Engineer: What is the target, and where does the binder sit on it?

Analyst: It is a DUF1330 domain-containing protein from a Burkholderiaceae bacterium, and the binder is a nanobody. The site runs along helical residues from Gln63 to Ala83 and reaches strand residues Asp86 to Val88. It mixes a small greasy patch, including Ile78 and Ala79, with polar Gln75 and many charges: acidic Asp70, Glu73, Glu76 and Glu82, basic Lys66 and Arg81.

Engineer: Here are the starting sequences, numbered sequentially along each chain rather than by an antibody scheme.
Target: MPAYLVGTIRITDDSRWQQYVKRVGATFTAQGGKVLFRAVSAAQLNGQAHGDRIVVAEFADLQALKRWHDSAEYQELIALREAGADVVLTAYET
Starting nanobody: DVQLQESGGGLVQAGGSLRLSCAASGSISSMKYVGWWRQAPGKEREFVARILRGKSAYLADSVKGRFTISIDSAENTLALQMNRLKPEDTAVYYCFAYRSSEYWGQGTQVTVSS

A model of the two together, with the target as the first chain:
Amino acid sequence: MPAYLVGTIRITDDSRWQQYVKRVGATFTAQGGKVLFRAVSAAQLNGQAHGDRIVVAEFADLQALKRWHDSAEYQELIALREAGADVVLTAYET
Amino acid sequence: DVQLQESGGGLVQAGGSLRLSCAASGSISSMKYVGWWRQAPGKEREFVARILRGKSAYLADSVKGRFTISIDSAENTLALQMNRLKPEDTAVYYCFAYRSSEYWGQGTQVTVSS
């Protein structure tokens, strides 16, 4: 069953964030992940969102998603991610 | 400019324990990321464990339940407690930190004999 990575993002340093975004795509591809979409918040309909941007990526299963997250290629980018944004990442199963 | 120095490596029998320590010349609490990586001969560098400032520790699946990462603020050191060691844990272990640049230690050898 597919697994989904949902990230919510509040950019704090646009230059560092763009550097992260340019490099993260290859890490998804290396582990069979595919970005489905990115979006920007248009309206807050209820509650409080963590950030104003969202990314959703699909993996074949949860083990593939965890393998991506634990990979050296992705872990190398976490310092840059944290320099550029406040990010919450959550894995979902269907 | 931050300098990192690892200690505590050595030879240990399988099933044994070691505690690695990383001393930093600058404040560890000011780092956005501190962690441990390892590299076995002929293999790519592998993530082991990290702490992000203000957040809980994260460990690679291969070491969860066996390794613990911690910061000693009083001593300004990053530690890796390694229990139930396996021959597969044999590697050079590197301390890593990030604030505005990446800082790496020189590494300490851990050898686990069967």
How does this nanobody hold on?

Analyst: No experiment backs any of this: the structures and the effects on binding are all model predictions. In the modelled complex, binder Tyr33 (CDR1) covers target Ile78 and Ala79. In CDR2, Arg50 hydrogen-bonds to Gln75 and lies against Ile78, Leu52 touches Ile78 and Glu82, Lys55 pairs with Glu82, and Tyr58 contacts His69 and Asp70. Tyr98 (CDR3) rests on Ala79 and Ala83. From the framework, Trp37 and Phe47 pack around Gln75, while Arg45 forms a salt bridge with Glu76. This nanobody is the first reference.

Engineer: Start with two CDR2 mutations, R50K and Y58S. What happens?

Analyst: This mutant comes out far behind in the prediction, so the reference stays. Arg50 gives up its hydrogen bond to Gln75 and its packing on Ile78; Tyr58 gives up its hydrogen bonds and packing at His69 and Asp70. The model finds no reliable placement for the mutant, so no replacement contacts can be read. Serine is probably too small to cover what tyrosine covers, but the two effects can't be separated.

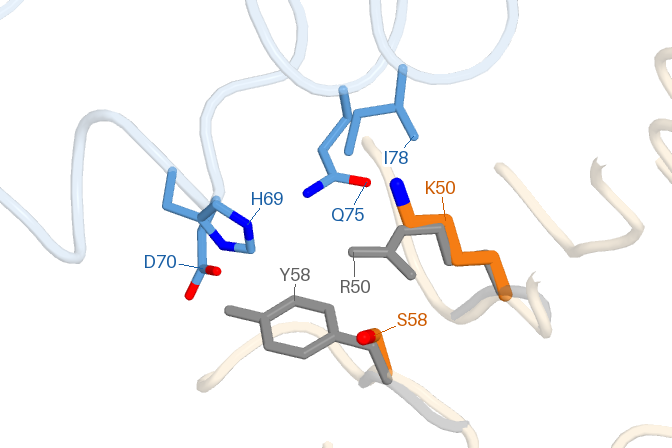
R50K and Y58S laid onto the reference's pose, with old side chains in gray, new ones in orange and target residues His69, Asp70, Gln75 and Ile78 in blue. Each close-up shows one of several predicted models, with close polar atoms joined by dashes; a bond that most other predictions lack is treated as absent in the text.

Engineer: What if both side chains stay large, with R50Q and Y58F?

Analyst: The predicted effect is strongly negative, and the reference is unchanged. Glutamine can still hydrogen-bond but has no positive charge; phenylalanine keeps the ring but not the hydroxyl. Again the binder's position is left uncertain. A plausible reading is that lost polar character hurts beside Gln75, His69 and Asp70, though the pair hides which mutation matters more.

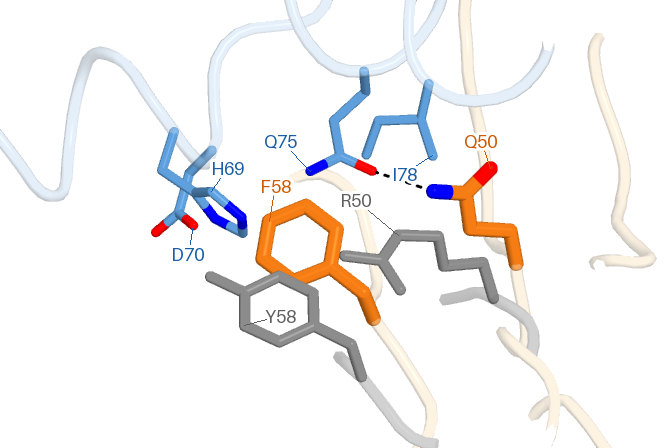
Y58F and R50Q, with target residues His69, Asp70, Gln75 and Ile78.

Engineer: Now CDR1 and CDR3 together: Y33L and R99D?

Analyst: This mutant is predicted to strengthen binding, by a plain margin, and becomes the reference with both mutations. Leu33 still packs on Ile78 and Ala79, as Tyr33 did, which suits a greasy patch. Residue 99 has no steady target contact before or after. Elsewhere, Trp37 gains a hydrogen bond to the backbone of Ala72, Tyr58 reaches Gln75, and binder Glu102 pairs with target Arg23. Arg50 is no longer crowded by target Arg81, but Tyr98 loses Ala83 and Asp61 its backbone hydrogen bond to Asp70. The gain belongs to the pair.

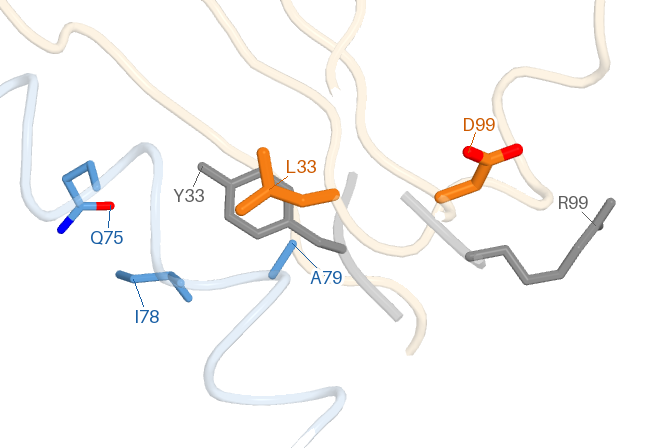
Y33L and R99D, with target residues Gln75, Ile78 and Ala79.

Engineer: On that reference, how do Y58T in CDR2 and Y98R in CDR3 do?

Analyst: Together they are predicted to be severely damaging; the reference holds. Tyr58 was packing on His69, Asp70 and Gln75, with hydrogen bonds to the first two, and Tyr98 was packing on Ala79. The mutant has no dependable pose. Threonine offers less surface than tyrosine, and a charged arginine is a doubtful partner for small, nonpolar Ala79; either could contribute.

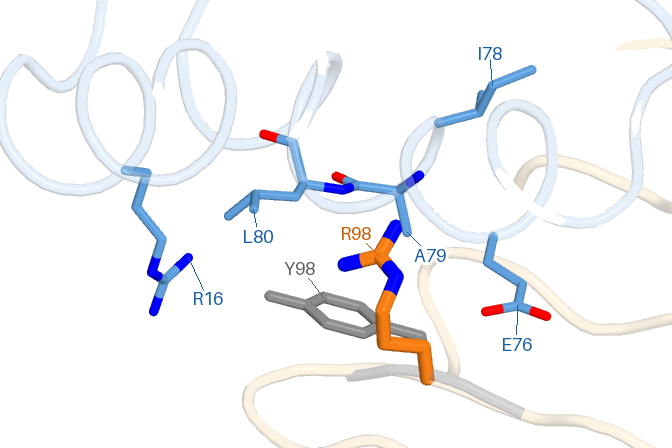
Y98R laid onto the reference's pose, with target residues Arg16, Glu76, Ile78, Ala79 and Leu80.

Engineer: And R50S with Y98F?

Analyst: Far behind in the prediction, so nothing carries over. Arg50's hydrogen bond to Gln75 and contact with Ile78 are at stake, as is Tyr98's packing on Ala79. The mutant's interface can't be read with confidence. Serine is short and uncharged, a likely weakness at 50, but the result doesn't clear or condemn phenylalanine at 98.

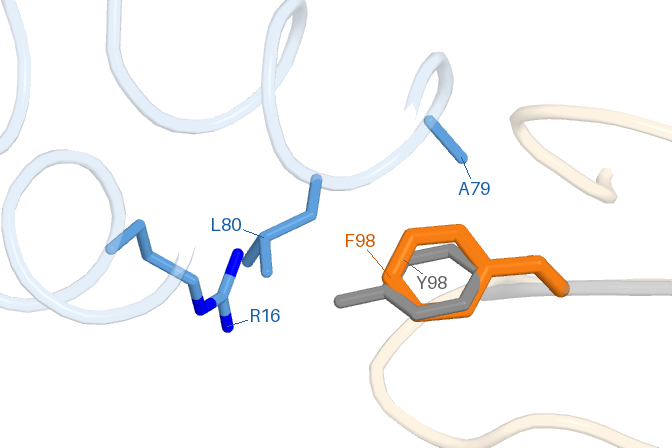
Y98F laid onto the reference's pose, with target residues Arg16, Ala79 and Leu80.

Engineer: Does L33Y, which restores the starting tyrosine in CDR1, fare differently alongside R50S?

Analyst: No, this mutant is also predicted to weaken binding greatly, and Leu33 and Arg50 remain. Leu33 packs on Ile78 and Ala79 in the reference, and the starting design shows that tyrosine can contact the same two residues. The loss of arginine at 50 is therefore the likelier problem, although this pair alone can't prove it.

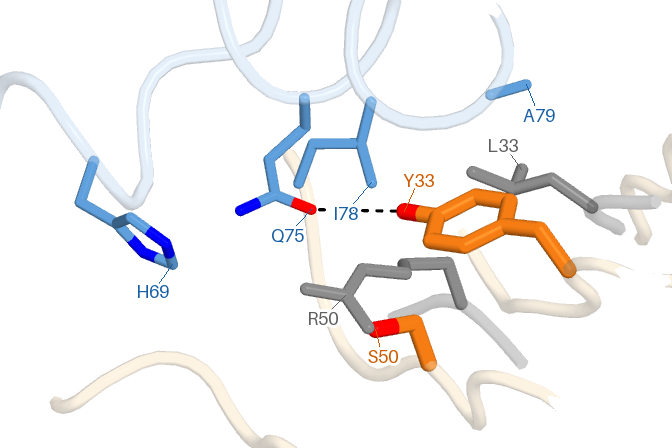
L33Y and R50S, with target residues His69, Gln75, Ile78 and Ala79.

Engineer: Next, two CDR2 mutations: R50A and K55E?

Analyst: A large negative effect is predicted, and the reference stands. Alanine can't reproduce Arg50's side-chain hydrogen bond to Gln75. K55E reverses the charge that forms a salt bridge with target Glu82, so repulsion there is a reasonable suspicion. With no trustworthy pose for the mutant, the damage can't be divided between them.

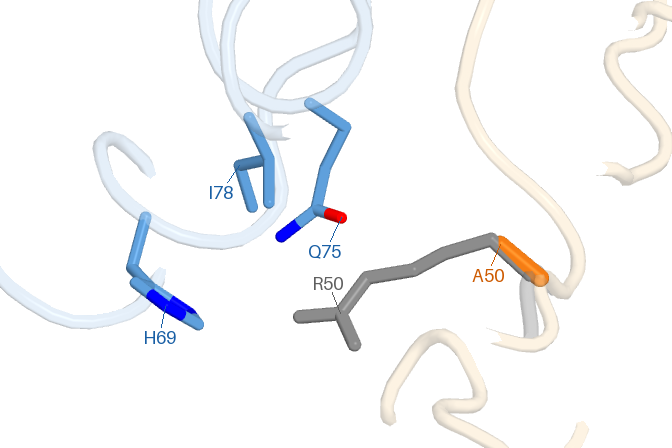
R50A laid onto the reference's pose, with target residues His69, Gln75 and Ile78.

Engineer: Try a single mutation, then: L52Y, also in CDR2?

Analyst: It is predicted to be highly damaging, so Leu52 stays. That leucine packs on Ile78 and Glu82, and the model can't place the tyrosine version reliably. Because nothing else changes, the result belongs to this mutation. Tyrosine is bulkier and more polar, so it may simply not fit the space leucine fills.

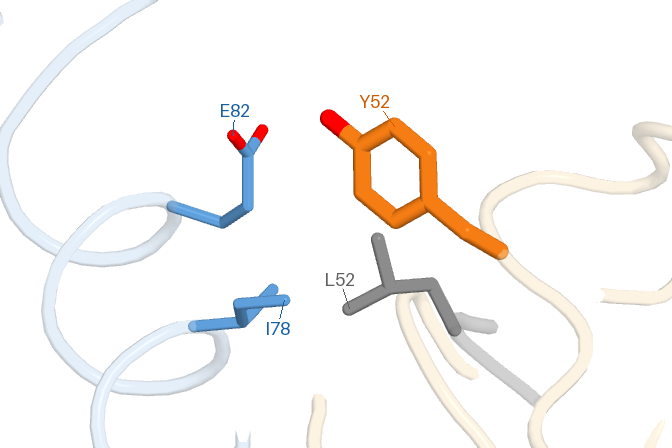
L52Y, with target residues Ile78 and Glu82.

Engineer: What about F96N in CDR3?

Analyst: It comes out plainly ahead in the prediction, and Asn96 joins the reference. Phe96 only grazes target Glu76, and Asn96 makes no steady contact at all. The other changes are mixed: Ala60 now packs on Asp70, but Trp37 loses its hydrogen bond to Ala72's backbone, Tyr58 its packing on Gln75, and Glu102 its salt bridge with Arg23. Lys32 and Arg50 also end up near like charges, target Arg16 and Arg81. These contacts don't explain the gain.

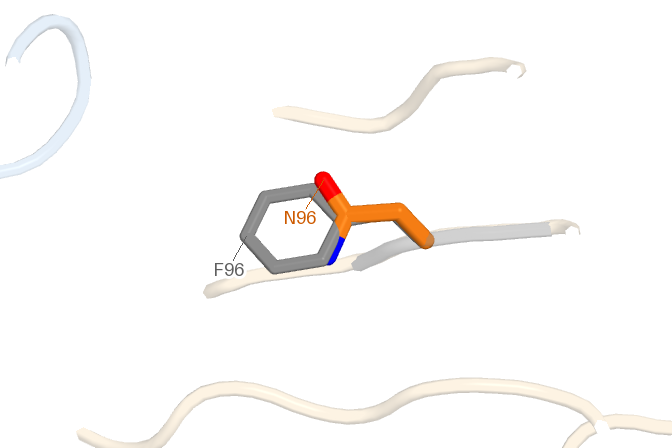
F96N, with the old binder laid onto the new pose and no target residue close enough to be drawn.

Engineer: With Asn96 in place, does L52Y behave any differently?

Analyst: It doesn't: the predicted effect is again strongly negative, and leucine is kept. Leu52 has the same partners as before, Ile78 and Glu82, and tyrosine once more leaves the complex without a confident pose. The same objection on size and polarity fits both backgrounds.

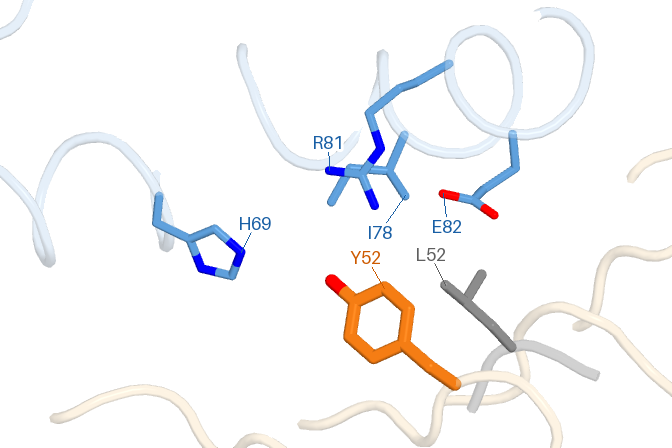
L52Y in the reference carrying Asn96, with target residues His69, Ile78, Arg81 and Glu82.

Engineer: Then L33F in CDR1 with S56G in CDR2?

Analyst: This mutant is predicted to be strongly advantageous, and both mutations enter the reference. Leu33 touches Ile78 and Ala79; Phe33 touches both and adds Glu82. A larger nonpolar side chain plausibly covers more of this patch. Residue 56 has no steady target contact either way, so its share is unknown. Lys32 and Arg50 move clear of Arg16 and Arg81, while Leu52 lets go of Ile78.

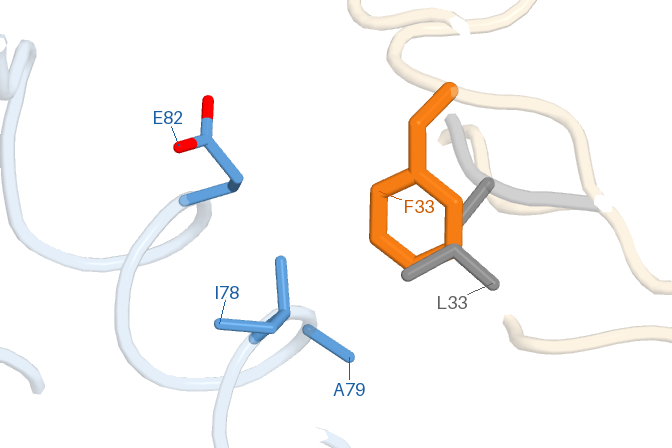
L33F, with target residues Ile78, Ala79 and Glu82.

Engineer: Can an aromatic serve at 50, as R50F, together with Y58N?

Analyst: That combination falls far behind in the prediction, and the reference is retained. Phenylalanine could offer packing to Ile78 but can't hydrogen-bond to Gln75 through its side chain. Asparagine is polar yet much smaller than Tyr58, which packs on His69 and Asp70 and hydrogen-bonds to Asp70. No clear pose emerges, and the pair doesn't assign blame.

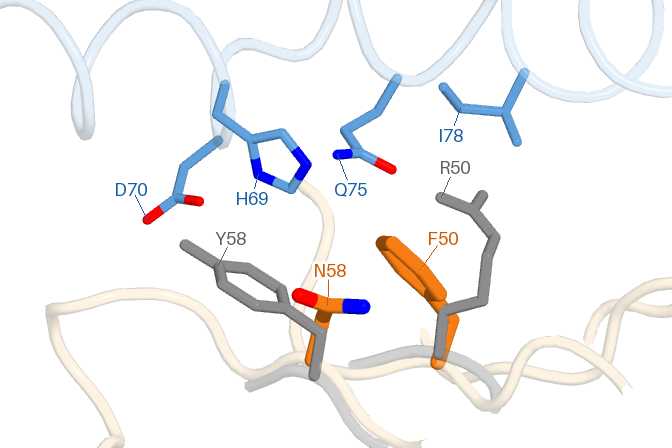
R50F and Y58N laid onto the reference's pose, with target residues His69, Asp70, Gln75 and Ile78.

Engineer: Take 50 alone: R50T?

Analyst: It is predicted to weaken binding severely, so Arg50 stays. Here the loss does belong to position 50. Threonine can form hydrogen bonds, but it is shorter than arginine and uncharged, so it probably can't both reach Gln75 and cover Ile78. The mutant's own contacts remain unresolved.

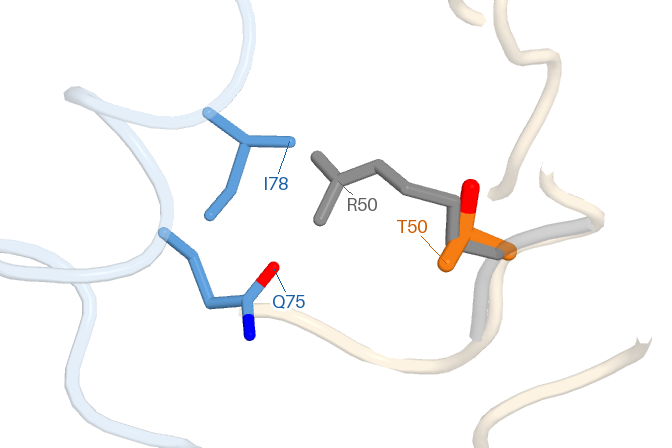
R50T laid onto the reference's pose, with target residues Gln75 and Ile78.

Engineer: And R50V, also alone?

Analyst: Damaging again, by a wide predicted margin; the reference doesn't change. Valine might suit Ile78, but its side chain has nothing to offer Gln75 as a hydrogen-bond partner. Greasy character alone seems not to be enough here, though the model gives no firm pose to check that against.

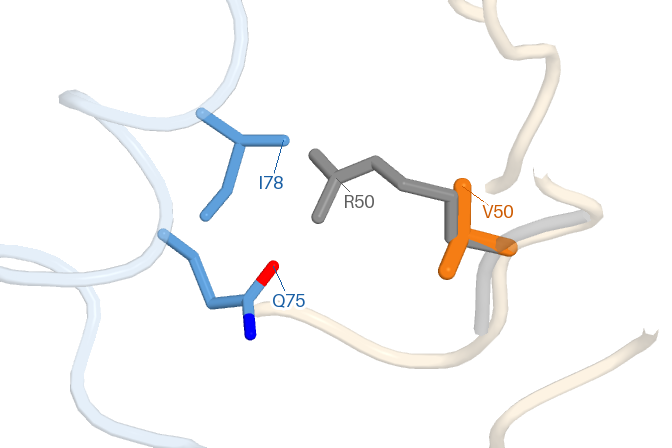
R50V laid onto the reference's pose, with target residues Gln75 and Ile78.

Engineer: What do F33N in CDR1 and E102F in CDR3 do together?

Analyst: They are predicted to weaken binding greatly, and neither is kept. This time the contacts can be read. Phe33 packs on Ile78, Ala79 and Glu82, whereas Asn33 has only slight contact with the first two. Phe102 does pack on Ala79, which Glu102 scarcely meets, Leu52 regains Ile78, and Lys55 pairs with Glu82. Those gains don't rescue the mutant. A small polar residue at 33 is a likely culprit, but not an isolated one.

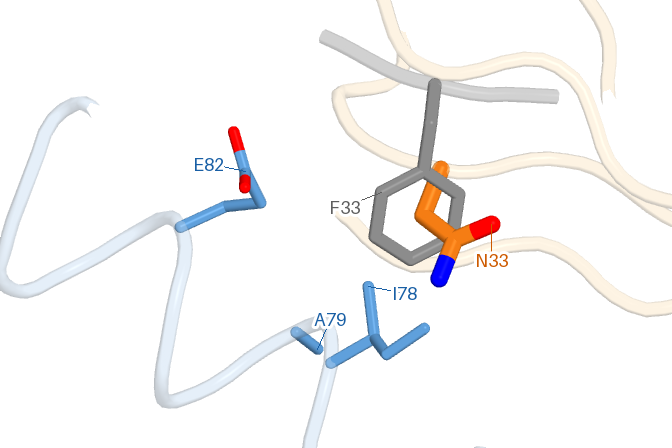
F33N, with target residues Ile78, Ala79 and Glu82.

Engineer: And K55G with Y58S, both in CDR2?

Analyst: The mutant lands far behind in the prediction, and the reference stands. Lys55 now forms a salt bridge with Asp86 and hydrogen-bonds to Val87's backbone; Gly55 has no side chain to do either. Ser58 keeps the hydrogen bond to Asp70 but loses Tyr58's packing on His69 and Asp70. Lys32 gains a salt bridge with Glu82, yet that doesn't compensate. Lost charge and lost surface both fit the result.

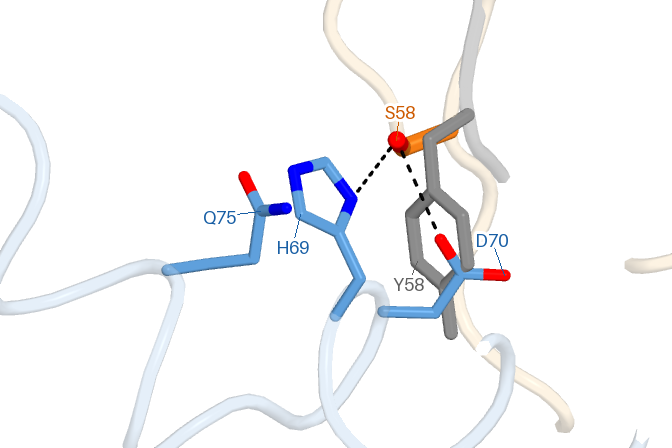
Y58S, with the old binder laid onto the new pose and target residues His69, Asp70 and Gln75.

Engineer: So which design is best overall?

Analyst: The reference carrying Y33F, S56G, F96N and R99D relative to the start. It is predicted to bind far better than the starting nanobody, with a confident modelled interface.
Final nanobody: DVQLQESGGGLVQAGGSLRLSCAASGSISSMKFVGWWRQAPGKEREFVARILRGKGAYLADSVKGRFTISIDSAENTLALQMNRLKPEDTAVYYCNAYDSSEYWGQGTQVTVSS

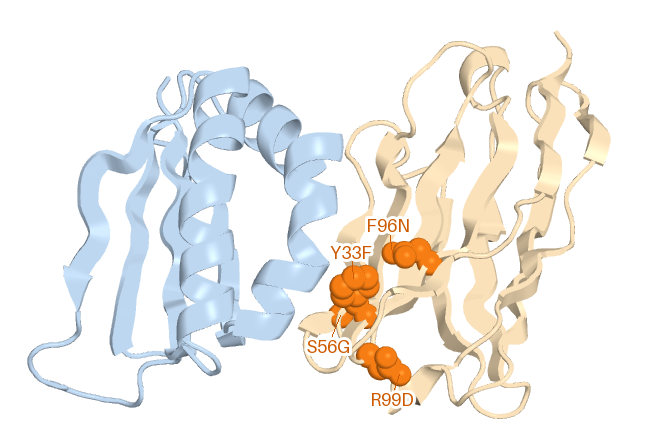
The whole final complex, with the target in pale blue, the binder in pale orange and the side chains that differ from the start as orange spheres.

Engineer: What does this target want from a binder?

Analyst: The predictions favor these choices. Keep arginine at 50, beside Gln75 and Ile78: every replacement tried falls far behind, and threonine and valine do so alone. Keep leucine at 52, since tyrosine fails alone in two backgrounds. At 33, favor a sizeable nonpolar side chain over Ile78 and Ala79; phenylalanine is in the best design, though its gain came with S56G, and the case against asparagine is also paired.

Tyrosine at 58 looks valuable for combining surface and polarity near His69 and Asp70, and lysine at 55 for meeting acidic Glu82 or Asp86. Their replacements always came in pairs, so that advice is less certain, as is keeping Tyr98 on Ala79. Asparagine at 96 is favored on its own evidence, without a clear contact to explain it. The framework contacts from Trp37, Arg45 and Phe47 recur in the final model but were never tested by mutation. Above all, avoid trading Arg50 for something smaller, uncharged or purely greasy, and be wary of losing positive charge at 55 or aromatic surface at 58.